# Fitting a minibinder to a helical face of an anti-sigma factor

The surface covered by this binder was mostly helical, a stretch of leucines, valines and alanines interrupted by a serine and a tyrosine and bordered by charged side chains. It belonged to an anti-sigma factor from unclassified Gallionellaceae, and the binder was a helical miniprotein of 87 residues.

Target sequence: MPGRRPTRRGENQLIRIENDRLLISGPLTLETIGEIAATPLCAEQPVRVIDLGEVEKVDSAAVALLLHWLRQVAQKECKLTFANVPKELHSLAALYDVADILALSANEKA

Starting binder: SKTADEVIEEINKAGEKAVKENGLEDFAKKVRESLSEEQKKKIRKKARKAIEKQLEEADEDDEEEVIEKIKKQHLGMFGHALLPAPQ

Modelled complex:
């Protein structure tokens, strides 16, 4: 069950796992990235899809996180896809010319 | 008004500080290791061009606010991937 207290202030549920899908919600920014980056992706039940559809705010740390995750899974011969990528995040990735590396060029909203 | 180089210097300093304050130094090292030196050079060049464009679009009345937005937008990438030599 949730091991954390539900929060209305000062705590949030940024990550949920549904089967092989990791759902991220709320801010994906420099201030929140550390908690999210600690999530293991290639454990016994590997994550195959990162669903960003509920992300409310991004900065360029989000791009750094996606690059990190792709490297992590590539080292273990796992595969990872990003779904429902917010337009701002896609724009930041394109700005840095890493959208192709992240496989965001197809804009996999669904 | 500030130049892109001056803004980038501010971003580098603030990014390094923010990464340290958030305990993200190991994560930042891994991000830098995921990119080749050529990729990092290209990302820096693209970021510089974006910052130049944002500064050109700013009016004198808005410049400080625009610079703060630029810094906030780019802080994570600079702090994690684009700082030069490590500590």

Every structure here was predicted, and every effect came from a computed assessment of the interface, with nothing measured.

In the starting model, the binder's first two helices lay against target Leu30, Ile33 and His68, and its third covered the region around Tyr96. The fourth made backbone hydrogen bonds to target Ser60. Each candidate below was built on the incumbent, the best design at that point, and compared with it. Substituted residues always belong to the binder, and the partners they touch belong to the target.

## Candidate 1

Isoleucine 43 was changed to tyrosine and alanine 47 to tryptophan. Both original residues rested on Tyr96, and Ile43 also met Val98. The calculation disfavored the pair. Trp47 still touched Tyr96, but Tyr43 kept only Val98. Binder Lys46 gained a salt bridge to Asp97, yet two large rings may have been more than this patch could accommodate.

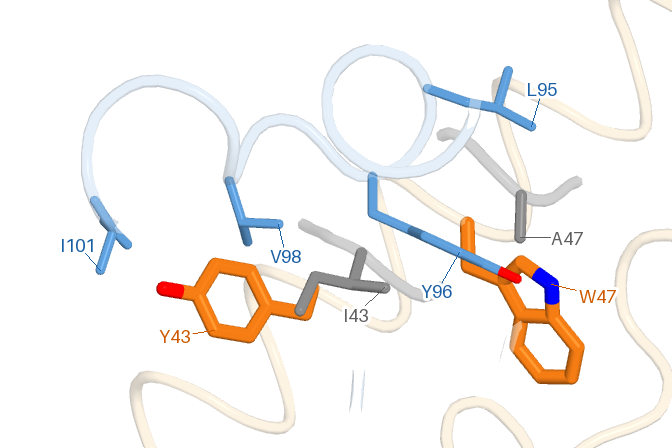
Isoleucine 43 to tyrosine and alanine 47 to tryptophan, with old side chains gray, new ones orange, and target residues including Tyr96 and Val98 blue. Here and below, any dashes link polar atoms that lie close in one sampled model; a bond that most other predictions lack is treated as absent in the text.

## Candidate 2

Glutamine 73 went to threonine and histidine 74 to tyrosine. Gln73 had touched Leu92 and bonded to Ser60 through its backbone, while His74 lay against Leu95 and hydrogen-bonded to Tyr96. A large predicted loss followed. The backbone of Thr73 now bonded to Tyr96 and that of Tyr74 to Ser60, and the histidine's bond was gone. This exchange of partners suggested that the fourth helix had shifted.

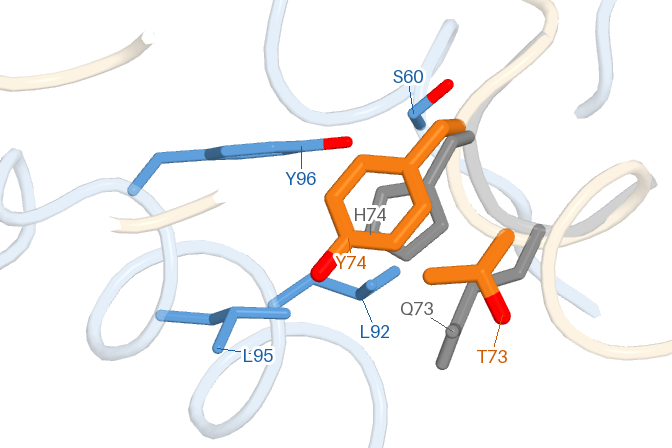
Glutamine 73 to threonine and histidine 74 to tyrosine, near target Ser60, Leu92 and Tyr96.

## Candidate 3

This candidate changed lysine 46 to glutamine and methionine 77 to tyrosine. Lys46 had touched Tyr96 and Asp97. Met77 had sat among Val63, Ala64 and Tyr96, its backbone bonded to Ser60. The result was strongly disfavored. Gln46 retained only Asp97 and Tyr77 only Ala64, perhaps because a rigid ring could not follow methionine's flexible path.

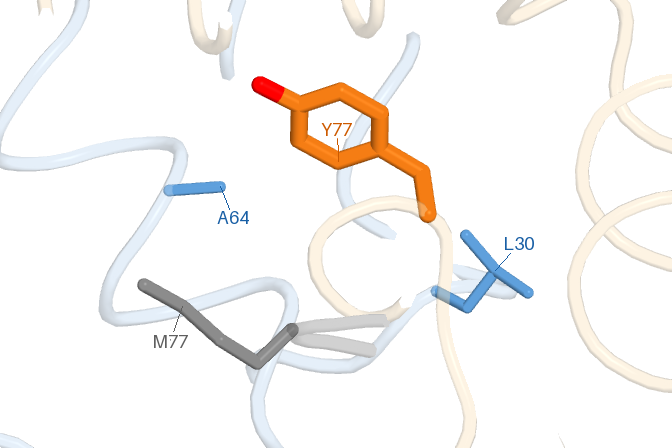
Methionine 77 to tyrosine near target Leu30 and Ala64, with the old binder superimposed on the new pose.

## Candidate 4

Serine 34, beside Arg71, was changed to proline, and isoleucine 43, on Tyr96 and Val98, to valine. The calculation returned a loss. Pro34 stayed against Arg71, but the shorter Val43 no longer reached Val98. Either reduced nonpolar contact or proline's tendency to disrupt helices could have been responsible.

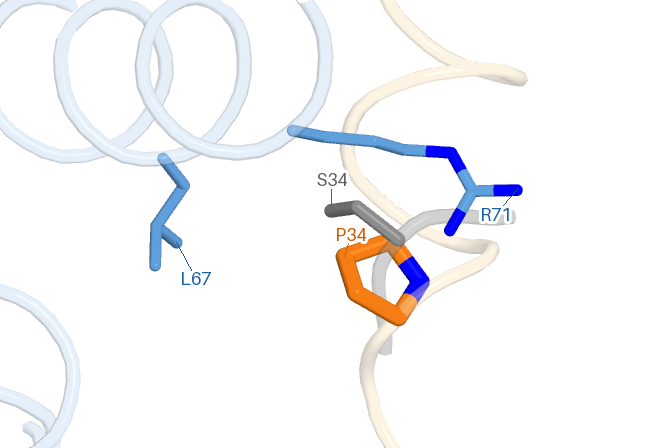
Serine 34 to proline, beside target Leu67 and Arg71.

## Candidate 5

Lysine 30 to tryptophan and serine 34 to isoleucine replaced residues touching His68 and Arg71, respectively. The combination was disfavored. Ile34 added Leu67, but Trp30 left His68 and only grazed Gln75. Elsewhere the first helix lost contacts with target Leu30, and binder Ile43 lost Val98, so the added bulk may have unsettled the overall fit.

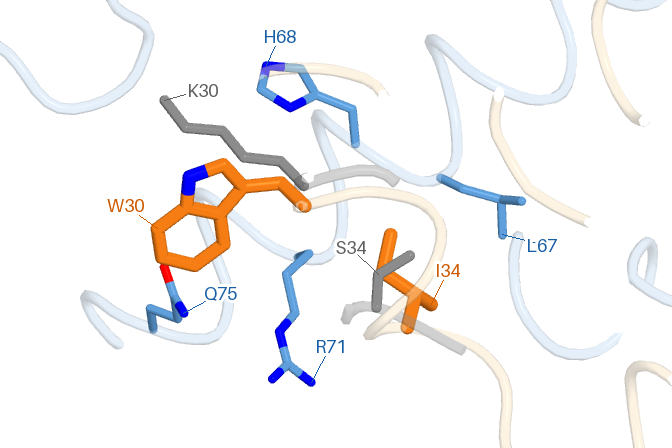
Lysine 30 to tryptophan and serine 34 to isoleucine, with target Leu67, His68, Arg71 and Gln75.

## Candidate 6

Phenylalanine 27 was changed to serine and alanine 50 to arginine. Phe27 had spanned Ile33, Ala37, Leu65 and His68, and Ala50 had touched Leu95. The prediction hardly moved, and the incumbent stayed. Arg50 kept Leu95, while Ser27 merely brushed Gly34. Either the ring mattered less than its contacts implied, or other changes compensated, such as a new hydrogen bond from binder Ser34 to His68.

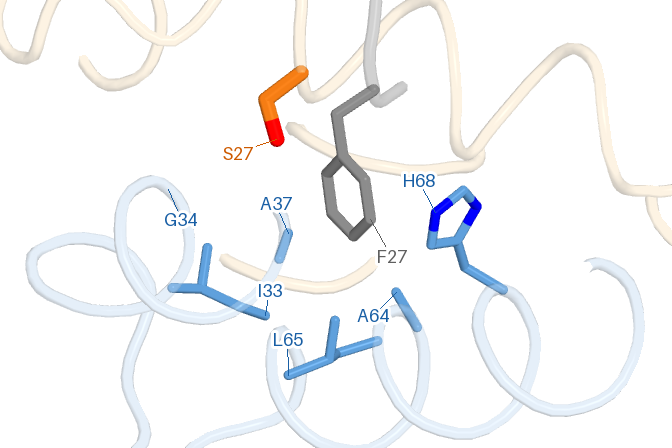
Phenylalanine 27 to serine, facing target Ile33, Ala37, Leu65 and His68.

## Candidate 7

Glutamine 39 went to leucine and methionine 77 to isoleucine. Gln39 had scarcely reached Ile101, whereas Met77 lay against Val63, Ala64 and Tyr96. The predicted gain was large, and both substitutions entered the incumbent.

Ile77 preserved those contacts and the backbone bond to Ser60, and now also nestled against that serine. Leu39 only skimmed Leu67, Val98 and Ile101. New hydrogen bonds joined binder Ser34 to His68 and binder Lys42 to the backbone of Asp97. Compact, branched isoleucine may have filled the site with less flexibility to lose than methionine, although its effect was not separated from that of Leu39.

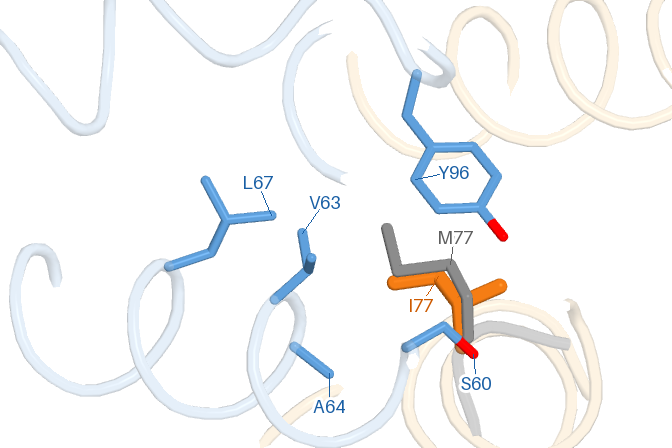
Methionine 77 to isoleucine, among target Ser60, Val63, Ala64 and Tyr96.

## Candidate 8

Phenylalanine 27 to leucine altered the residue covering Ile33, Ala37, Leu65 and His68, and leucine 75 to tryptophan altered one on Leu30. The calculation had no clear preference, so neither was kept. Leu27 gave up Leu65 and His68, while Trp75 added Glu31 and a hydrogen bond to Asp59. The two effects may have cancelled, or both may have been small.

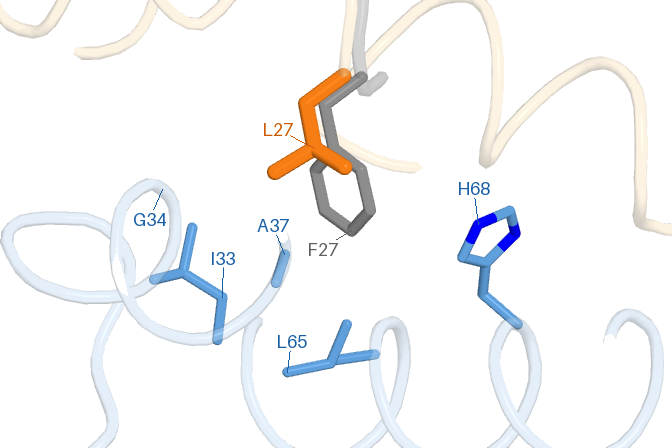
Phenylalanine 27 to leucine, with target Ile33, Ala37, Leu65 and His68.

## Candidate 9

Glutamine 73, on Leu92, was changed to phenylalanine, and isoleucine 77, among Ser60, Val63, Ala64 and Tyr96, to tyrosine. The calculation strongly disfavored this design. Phe73 held Leu92 but lost its backbone bond to Ser60. Tyr77 kept its own backbone bond and none of isoleucine's packing, as though the ring fitted poorly there.

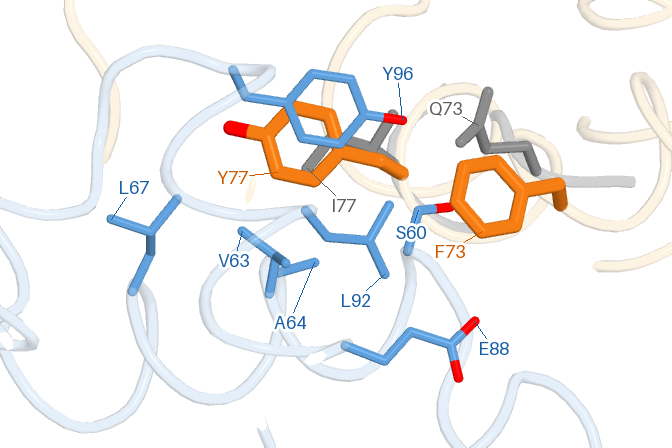
Glutamine 73 to phenylalanine and isoleucine 77 to tyrosine, around target Ser60, Val63, Leu92 and Tyr96.

## Candidate 10

Alanine 18 went to valine and histidine 74 to leucine. Ala18 had touched Leu30, and His74 had both leaned on Tyr96 and hydrogen-bonded to it. The outcome was a large predicted loss. Val18 kept Leu30. Leu74 stayed on Tyr96 and gained a backbone bond to Ser60, but its side chain could form no hydrogen bond. That plausibly loosened the neighboring packing, since binder Ile43 lost Val98 and binder Ala47 lost Tyr96, though valine may have shared the blame.

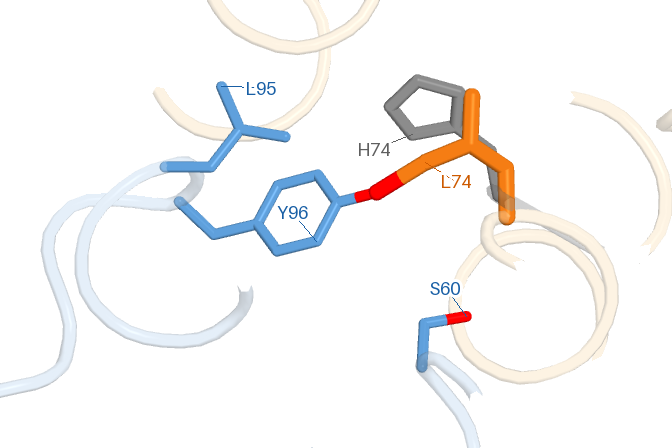
Histidine 74 to leucine, beside target Ser60, Leu95 and Tyr96.

## Candidate 11

Leucine 24 to valine was paired with isoleucine 77 to tyrosine. Leu24 had covered Leu30 and Ile33, and Ile77 had met Ser60, Val63, Ala64 and Tyr96. This pairing was disfavored. Val24 fell short of Ile33, and Tyr77 lost Val63 while retaining its other partners. Thinner nonpolar packing at either position could have explained the result.

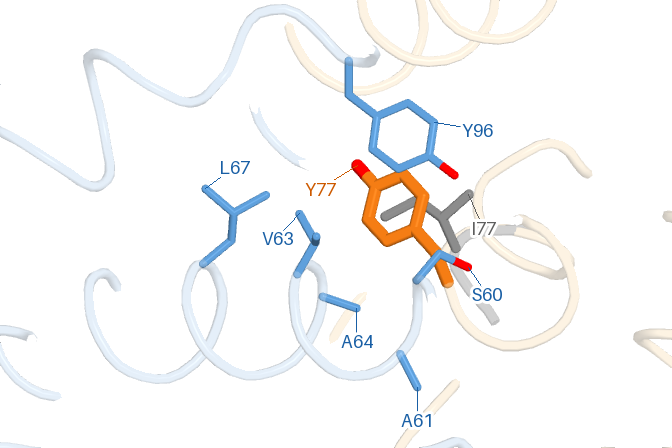
Isoleucine 77 to tyrosine, with target Ser60, Val63, Ala64 and Tyr96.

## Candidate 12

Asparagine 22, against Leu30, was changed to leucine, and lysine 30, just within reach of His68, to glutamate. The predicted effect was neutral, and the incumbent stood. Both new residues kept the same contacts. Reversing the charge at binder position 30 probably mattered little because it lay at the fringe of the interface.

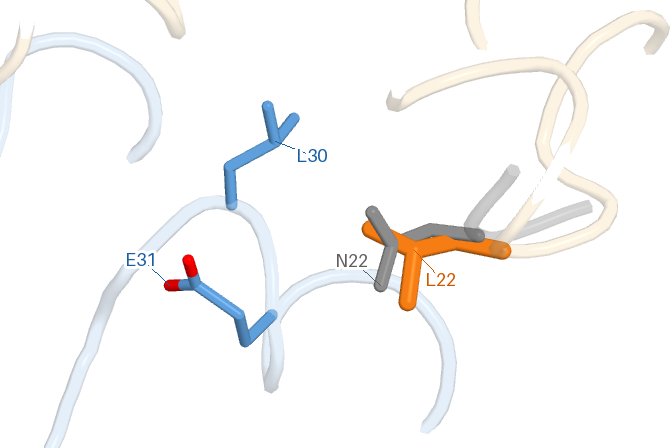
Asparagine 22 to leucine, next to target Leu30 and Glu31.

## Candidate 13

Leucine 35, a loop residue on Leu67, went to phenylalanine, and lysine 72, near the similarly charged Lys57, to glutamate. The candidate came out about level and was not adopted. Phe35 added His68, while Glu72 found no stable partner. Any repulsion between the lysines may have been weak, as is common for charges exposed to water.

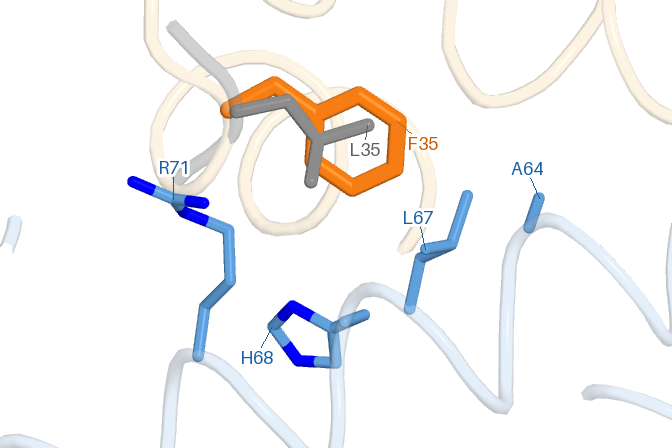
Leucine 35 to phenylalanine, near target Leu67, His68 and Arg71.

## Candidate 14

Asparagine 22 to leucine was combined with histidine 80 to leucine. Both original residues touched Leu30, and His80 also met Ala64. The calculation favored the pair, which was carried into the incumbent.

Leu22 extended to Glu31 and Leu80 to Ala61, each keeping the earlier contacts. Nonpolar side chains probably suited this leucine and alanine surface better than polar ones, which are costly to strip of water. The neutral result with Leu22 in candidate 12 hinted at a role for Leu80, but neither substitution was tested alone.

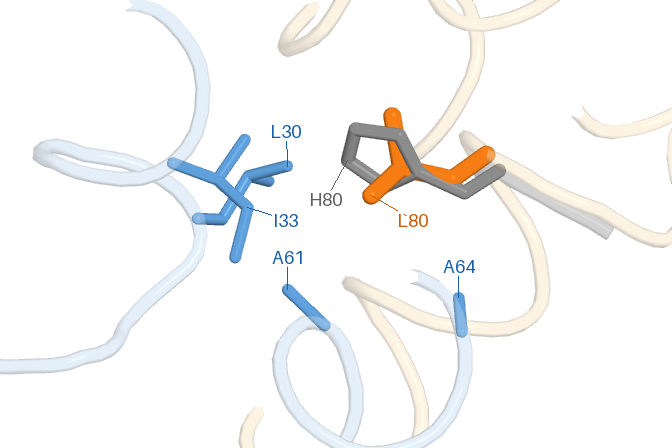
Histidine 80 to leucine, facing target Leu30, Ala61 and Ala64.

## Candidate 15

Leucine 39 was changed to tyrosine and isoleucine 43 to phenylalanine. Leu39 had lightly brushed Leu67, Val98 and Ile101, and Ile43 had rested on Tyr96 and Val98. A predicted loss resulted. Tyr39 remained marginal, and Phe43 reached Leu67. However, binder Leu35 lost Leu67 and binder Lys42 lost its hydrogen bond to the Asp97 backbone, suggesting that the rings displaced useful neighbors.

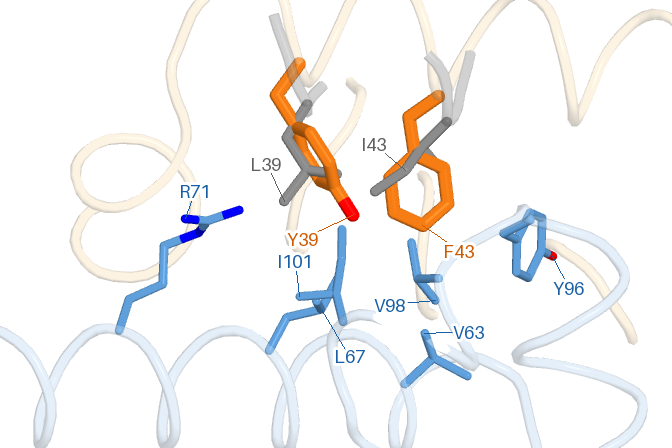
Leucine 39 to tyrosine and isoleucine 43 to phenylalanine, with target Leu67, Tyr96 and Val98.

## Candidate 16

Lysine 30, which grazed His68, went to glutamine, and glutamine 73, which lay on Leu92, to methionine. With no appreciable predicted change, the incumbent remained. The contacts persisted, including the backbone bond from position 73 to Ser60. That bond may have counted for more than glutamine's side-chain amide.

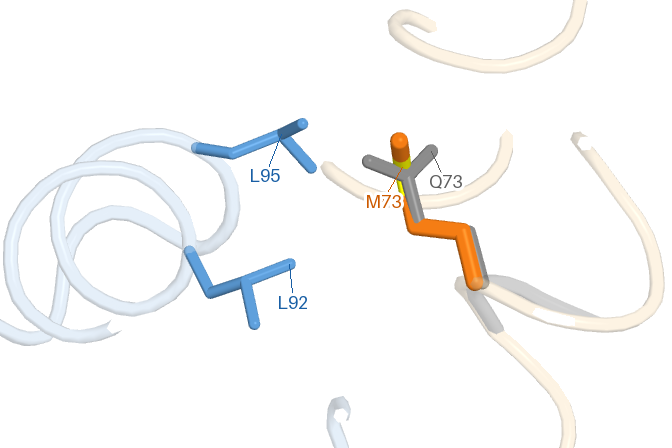
Glutamine 73 to methionine, beside target Leu92 and Leu95.

## Candidate 17

Leucine 22, on Leu30 and Glu31, was changed to isoleucine, and lysine 46, on Tyr96 and Asp97, to valine. The design was neither favored nor disfavored and was set aside. Both replacements retained their partners, suggesting that position 46 could serve without a positive charge.

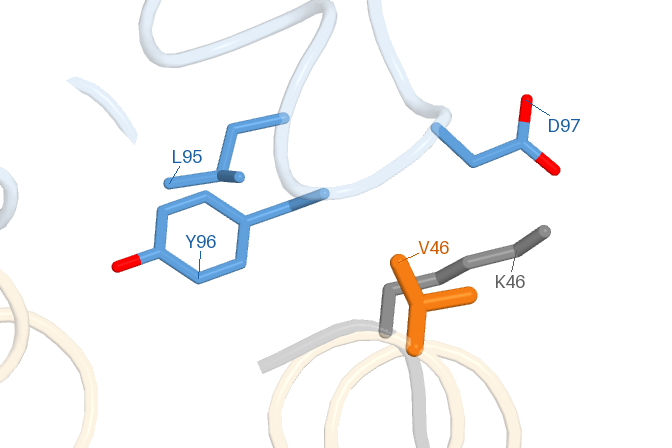
Lysine 46 to valine, near target Leu95, Tyr96 and Asp97.

## Candidate 18

Alanine 18 went to leucine and leucine 80 to tryptophan. Ala18 had been in faint contact with Leu30, while Leu80 covered Leu30, Ala61 and Ala64. The calculation showed a large loss. Leu18 settled on Leu30, and Trp80 traded Ala61 for Ile33 and Leu65. Meanwhile binder Leu24 lost both Leu30 and Ile33, so the larger side chains probably crowded out existing packing.

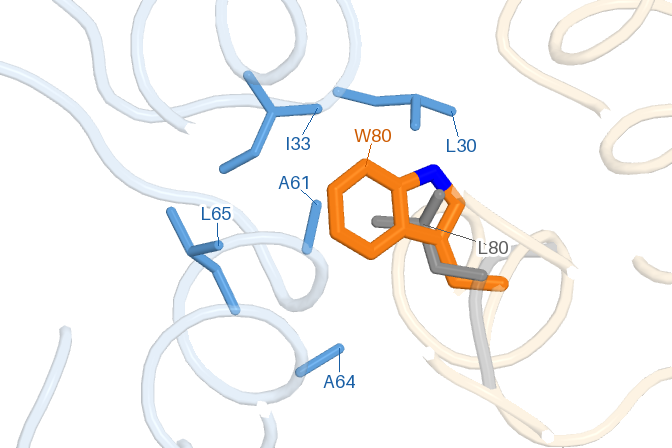
Leucine 80 to tryptophan, among target Leu30, Ile33, Ala61, Ala64 and Leu65.

## The resulting design

Candidate 14 was the best overall, strongly favored over the start and with a confidently predicted interface. It carried asparagine 22 to leucine, glutamine 39 to leucine, methionine 77 to isoleucine and histidine 80 to leucine.

Final binder: SKTADEVIEEINKAGEKAVKELGLEDFAKKVRESLSEELKKKIRKKARKAIEKQLEEADEDDEEEVIEKIKKQHLGIFGLALLPAPQ

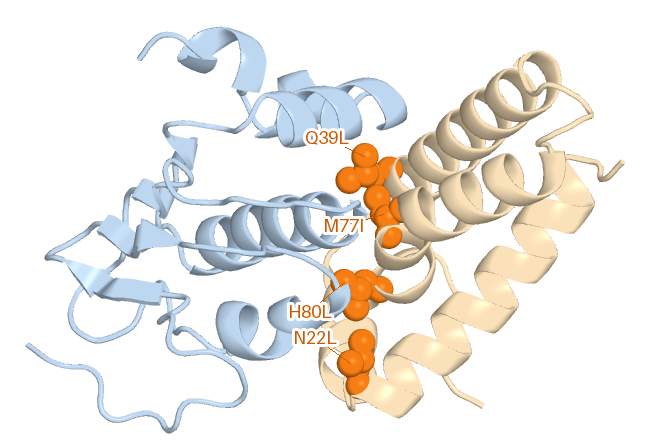
The whole final complex, with the target pale blue, the binder pale orange and side chains that differ from the start as orange spheres.

## What the target wanted from a binder

Because substitutions came in pairs, preferences at single positions remained inferences. The predictions favored medium-sized aliphatic side chains at the center of the interface: isoleucine at binder position 77 against target Ser60, Val63 and Tyr96, and leucine at 80 against Leu30, Ala61 and Ala64. Around them, the favored design placed leucines 22 and 24 on target Leu30, Ile43 on Tyr96 and Val98, and Leu39 at the margin.

The calculation also favored preserving the polar anchors, namely the hydrogen bond from binder His74 to Tyr96 and the backbone bonds from positions 73, 76 and 77 to Ser60. Binder positions 27, 50 and 72 appeared more permissive.

Designs were disfavored whenever they put tyrosine at 77 or replaced binder Ala18, Ser34, Ile43 or His74, and the one with tryptophan at 80 fared poorly too. No candidate that introduced an aromatic side chain produced a predicted gain. On this surface, the predictions favored compact nonpolar residues that fitted without displacing their neighbors.